Engineer: The target is human coiled-coil-helix-coiled-coil-helix domain-containing protein 7 (CHCHD7).

Target sequence: MPSVTQRLRDPDINPCLSESDASTRCLDENNYDRERCSTYFLRYKNCRRFWNSIVMQRRKNGVKPFMPTAAERDEILRAVGNMPY

Starting antibody Fv: VH: EVQLVESGAEVKKPGSSVKVSCKASGGTFSSYAISWVRQAPGQGPEWMGMIIPTFLKAKYAQKFQGRVTITADDFAGTVYMELSSLRSEDTAMYYCARHDWKKFYYFDVWGKGTTVTVSS VL: QSVLTQPPSVSAAPGQKVTISCSGSSSNIGNNYVNWYQQLPGTAPKLLIYDNNKRPSGIPDRFSGSKSGTSATLGITGLQTGDEANYYCGTRDNSLYAGVVFGGGTKLTVL

Backbone model:
């Protein structure tokens, strides 16, 4: 069985993998100086906020999976038009 | 308000592994980092590593590099610490403790601790 | 084995004052805020002083902290028997694998 960490590297489960990787790369490059990485953290936070709102709507409407797959997320982002994060 | 609860005490043989969980009650980990700190009998605390659950990013003390793995399940509000290749000197009380990831590392909430005993 | 050095014990009578020292280096105390923890017998550590000299809610002002150079000091006045505990300093260390380092602890005995 894949570990929790391995599942969270799965793009179908983690919608904000790219933003998370950018944030953690910034921490590693700056010896965990969090203030130098605030723009990356904000981008990640906004990514999570957006997809959590989609999950909430899908839960309310009974649409499964509640977290859209990577392919479904691409479709949602194209429909939105502008990147929401 | 927020409490941290570690999983129950464990007795292990040398060479085996242990995995301890830490669950937040009354909140989530979303704005915090979680550290694992152990304390051998009669000794001071020893920091083992931490995870920032927001990014699932773990960082380990050099002494434990290669033997410790810290992971998180954000939806369950649970952090895990796994220590492998156990030795008798790993016998200690193990704590999870949180700190604000925006501030310098002070631990404002500690779990009650759980004992890991390594004996043959 | 502790990165930060504390005296192993201190003692004083009820009502008196003690100080507990914590010695480190430029990579830890010298460039980082120092925190103090109280560990009563049989319990987990509890945050007592953070950011050198700040008290969390619920910690009385007879507990104080200060830092000078690579050393920090915890002060306790008006000693009570309930203050018998181990006291630990802790701080970030700025080395390449920066993390948290602690003192070995100081056992306070109230006579």

All effects on binding described here come from computed structures, not from measurements.

What does H:H99->E do, with each chain numbered sequentially and H: and L: marking the antibody's heavy and light chains?

Analyst: The starting design has no reliable pose, so this CDR-H3 histidine has no assignable contacts. The edit is predicted to improve binding greatly. The glutamate forms a salt bridge with target R34, which may help anchor the loop. This mutant becomes the parent sequence.

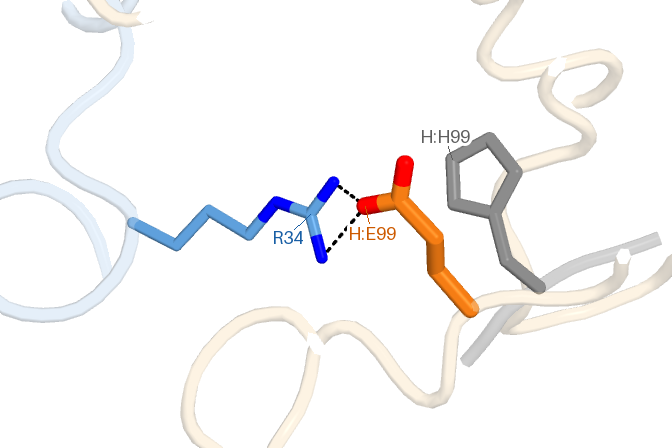
H:H99->E beside target R34, with the old side chain gray, the new one orange and the target's residues blue. These views use one predicted model apiece and draw its polar contacts as dashes; only those that persist from model to model count as bonds in the text.

Engineer: In CDR-L3, L:R92 hydrogen-bonds to the backbone of target N31 and Y32. What about L:R92->M?

Analyst: Predicted binding is about the same, so the parent sequence stays. Methionine only grazes those residues, suggesting that the arginine's hydrogen bonds add little.

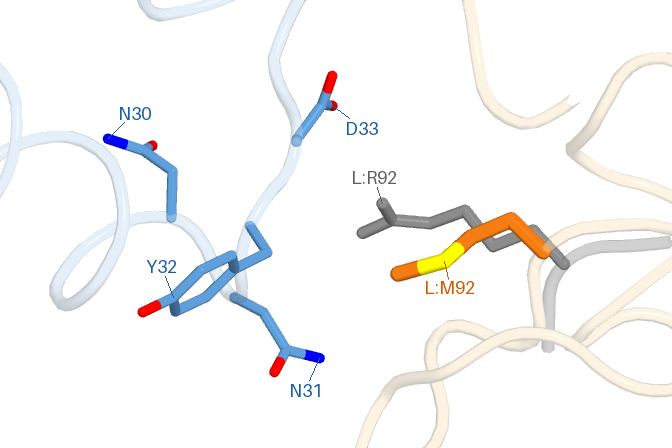
L:R92->M with target N30, N31, Y32 and D33.

Engineer: And L:R92->H, replacing the same backbone-binding arginine?

Analyst: Again no real change is predicted, and arginine stays. Histidine just brushes target R34. Elsewhere, H:D73 gains a salt bridge to target R7 while H:Y105 loses its bond to target Y32, shifts that may cancel.

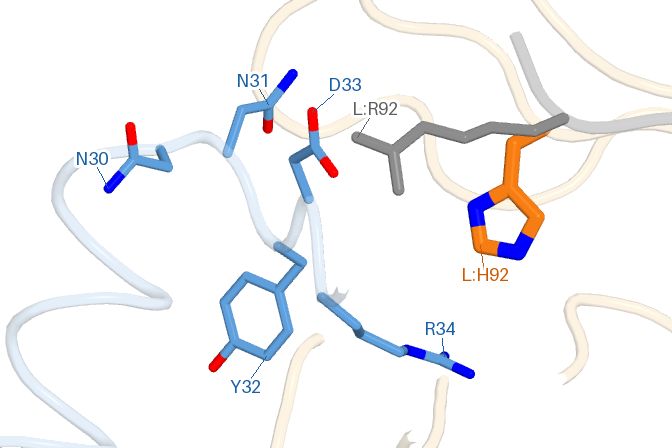
L:R92->H with target N30 through R34.

Engineer: H:Y105 in CDR-H3 lies against target R34 and hydrogen-bonds to the backbone there and at Y32. How does H:Y105->E fare?

Analyst: It leaves modelled binding about level and is not kept. Glutamate scarcely reaches target R34, and L:R92 now sits near that like charge. An acid apparently gains nothing just by being nearby.

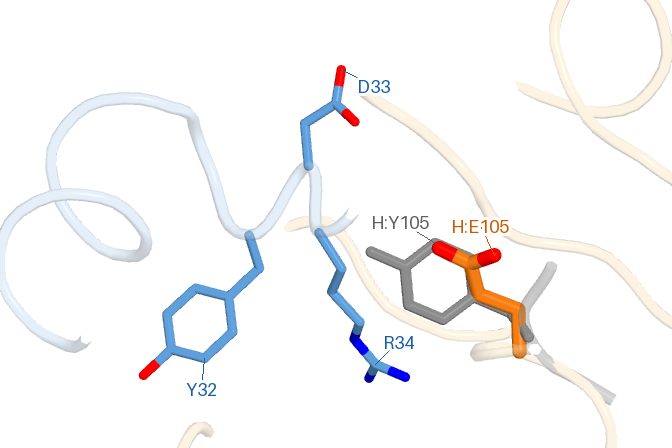
H:Y105->E with target Y32, D33 and R34.

Engineer: What if L:R92->W replaces the arginine bonded to target N31 and Y32?

Analyst: That is predicted to improve binding slightly, and it joins the parent sequence. Tryptophan rests against target Y32, its broad ring probably offering packing that methionine and histidine cannot.

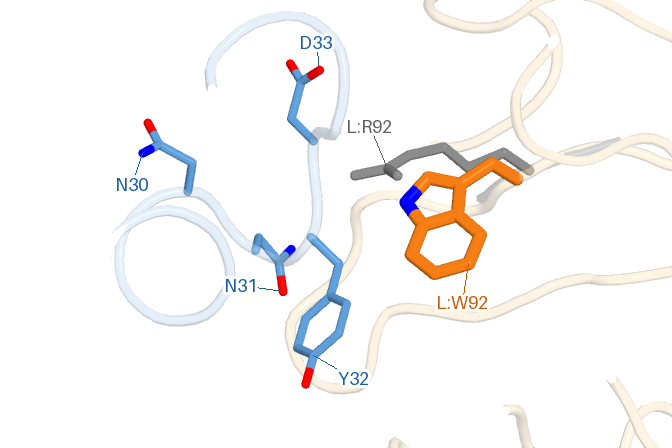
L:R92->W with target N30 through D33.

Engineer: Consider H:F55->M + H:Y105->F. The CDR-H2 phenylalanine contacts target S20, S23, T24, F41 and Y44, and the tyrosine contacts target Y32 and R34.

Analyst: Binding is expected to stay much the same, so neither is kept. Methionine retains all but target F41, while the new phenylalanine still packs against target R34 without the Y32 bond. A new hydrogen bond from H:T54 to target Y44 may compensate.

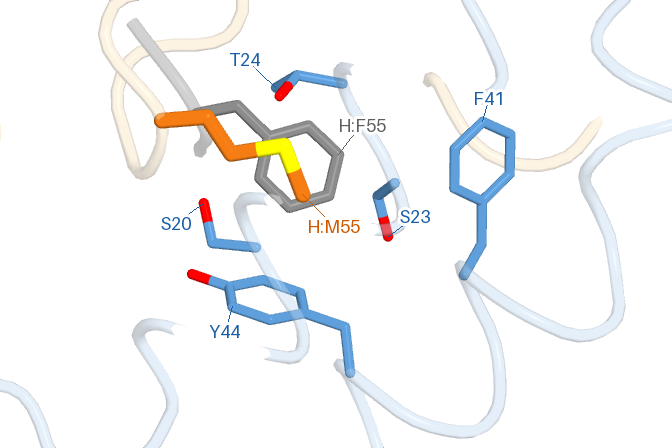
H:F55->M with target S20, S23, T24, F41 and Y44.

Engineer: How about H:K57->Y + H:K102->N? H:K57 in CDR-H2 forms a salt bridge with target D28 and touches T24 and Y32. H:K102 in CDR-H3 has no consistent partner.

Analyst: The prediction hardly moves, and the parent sequence stands. Tyrosine hydrogen-bonds to target D28 and also reaches L27, while asparagine skims target F41 and K45. Lost contacts from L:W92 and L:S95 may offset any gains.

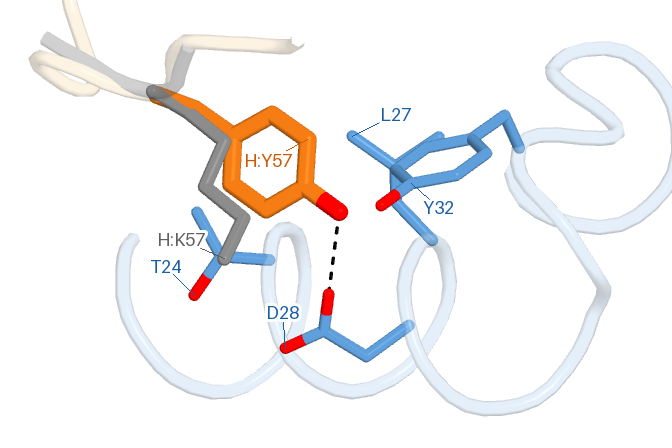
H:K57->Y with target T24, L27, D28 and Y32.

Engineer: And H:E99->Q + H:K102->H, changing the salt-bridge partner of target R34 and that unengaged lysine?

Analyst: The pair is predicted to be roughly neutral and is not carried forward. Glutamine makes a backbone hydrogen bond to target R34, as does H:D100, while histidine only grazes it. The salt bridge thus seems replaceable when other bonds hold that arginine.

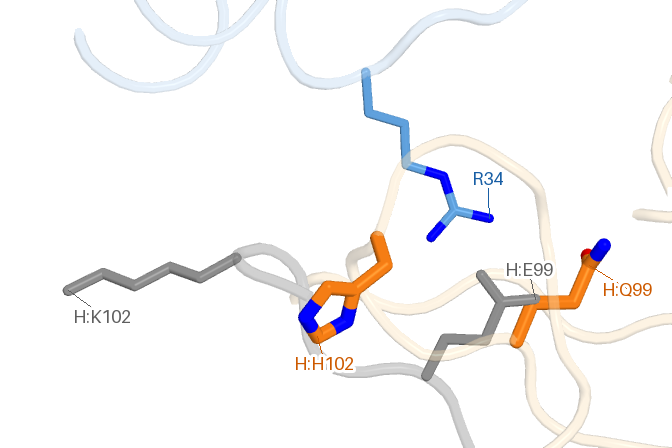
H:E99->Q + H:K102->H with target R34.

Engineer: What comes of H:K102->S + L:N94->R? The lysine has no steady contact, and the CDR-L3 asparagine makes a backbone hydrogen bond to target N31.

Analyst: Together they are predicted to improve binding greatly, giving a new parent sequence. Serine sits against target F41 and hydrogen-bonds to K45, while arginine forms a salt bridge with target D33. Removing a positive charge near a lysine and adding one beside an aspartate could both help, but their shares are unresolved.

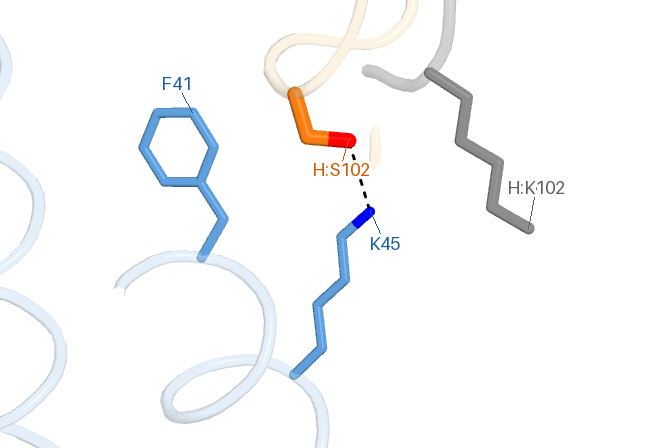
H:K102->S with target F41 and K45, the old binder superimposed on the new pose.

Engineer: H:W101 in CDR-H3 covers target F41, Y44 and K45, with a backbone hydrogen bond to R34. What does H:W101->Y do?

Analyst: Computed binding holds about steady, and tryptophan stays. Tyrosine keeps those contacts except target Y44, and H:D100 gains a salt bridge to target K45. A smaller aromatic ring seems adequate.

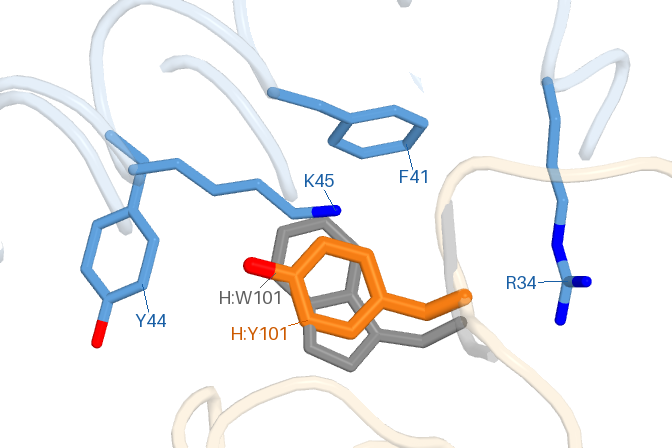
H:W101->Y with target R34, F41, Y44 and K45.

Engineer: In CDR-H2, H:T54 touches and hydrogen-bonds to target Y44. What about H:T54->A?

Analyst: Little difference is predicted, so threonine remains. Alanine loses the bond and only brushes target L8 and Y44. New salt bridges, H:D100 to target K45 and L:R94 to target E35, may make up for it.

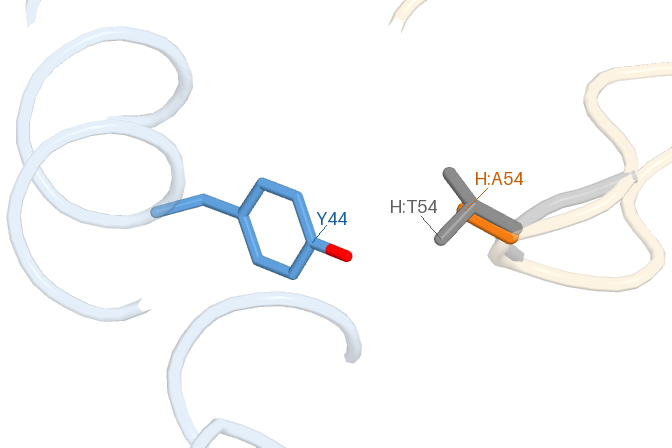
H:T54->A with target Y44.

Engineer: Take H:W101->I + H:Y105->M. The tryptophan spans target F41, Y44 and K45, and both residues hydrogen-bond to target R34.

Analyst: This mutant is predicted to impair binding and is dropped. Isoleucine keeps the backbone bond but packs only against target F41, and methionine touches target R34 without a hydrogen bond. Losing both rings probably loosens the fit, though neither edit is isolated.

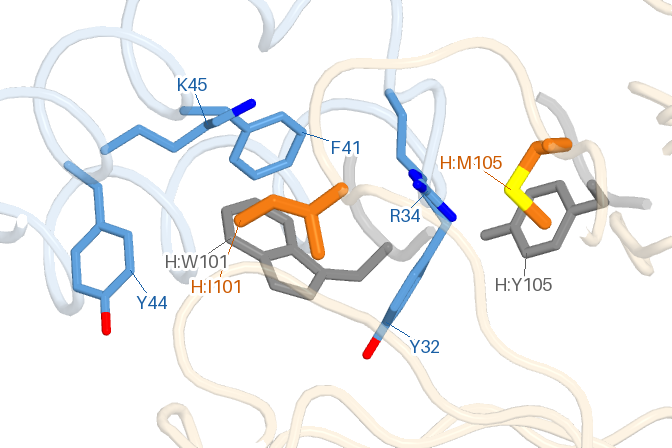
H:W101->I + H:Y105->M with target Y32, R34, F41, Y44 and K45.

Engineer: And H:E99->D + H:S102->K? The glutamate pairs with target R34, and the serine meets target F41 and K45.

Analyst: These edits are predicted to impair binding severely, so neither is kept. Aspartate retains the salt bridge. Lysine touches target F41 but loses the K45 bond, and H:D100 and H:T54 lose hydrogen bonds too. The shorter acid may shift the loop, the lysine may repel target K45, or both.

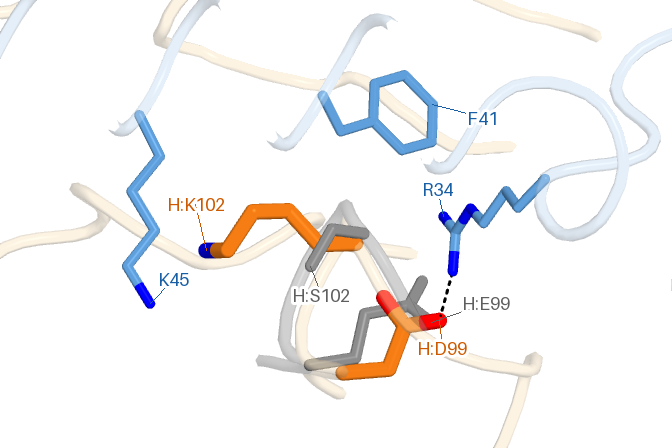
H:E99->D + H:S102->K with target R34, F41 and K45.

Engineer: What about H:T54->V + H:L56->I in CDR-H2? Threonine bonds to target Y44, and leucine nestles against target V4, T5 and L8.

Analyst: Predicted binding is essentially unchanged, and the parent sequence stays. Isoleucine keeps the leucine's contacts, while valine lightly touches target L8, S20 and Y44. As with alanine, the hydroxyl appears dispensable.

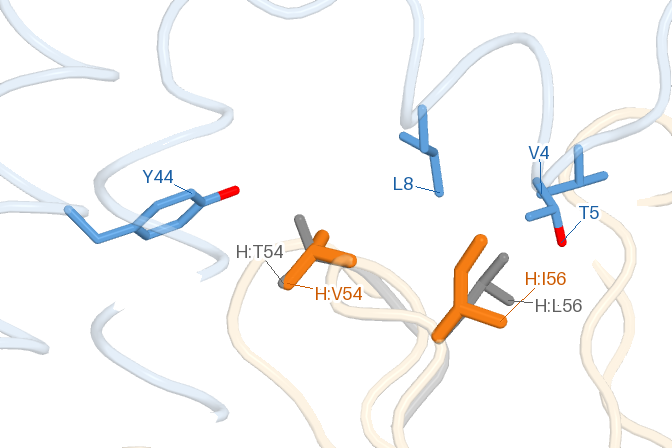
H:T54->V + H:L56->I with target V4, T5, L8 and Y44.

Engineer: Which design ranks best overall?

Analyst: The one carrying H:H99->E + H:K102->S + L:R92->W + L:N94->R, which has a confident pose and is predicted to bind far better than the start.

Its sequence: VH: EVQLVESGAEVKKPGSSVKVSCKASGGTFSSYAISWVRQAPGQGPEWMGMIIPTFLKAKYAQKFQGRVTITADDFAGTVYMELSSLRSEDTAMYYCAREDWSKFYYFDVWGKGTTVTVSS VL: QSVLTQPPSVSAAPGQKVTISCSGSSSNIGNNYVNWYQQLPGTAPKLLIYDNNKRPSGIPDRFSGSKSGTSATLGITGLQTGDEANYYCGTWDRSLYAGVVFGGGTKLTVL

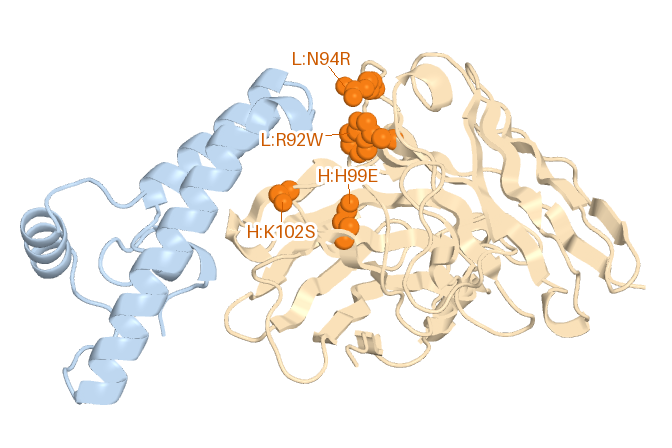
The final complex, with the target pale blue, the binder pale orange and side chains that differ from the start as orange spheres.

Engineer: What does this target want from a binder?

Analyst: The predictions favor a grip on the target's N31 to R34 stretch. That means glutamate at H:99 facing target R34, or possibly glutamine, with a slight benefit from tryptophan at L:92 against target Y32. As a pair, they favor small, polar serine at H:102 near target K45 and arginine at L:94 near target D33.

On the target's helices, they favor an aromatic ring at H:101 and accept similar hydrophobic side chains at H:55 and H:56. H:54 and H:105 each tolerate change. They argue against histidine at H:99 in the starting context, aspartate at H:99 combined with lysine at H:102, and removing the rings at H:101 and H:105 together.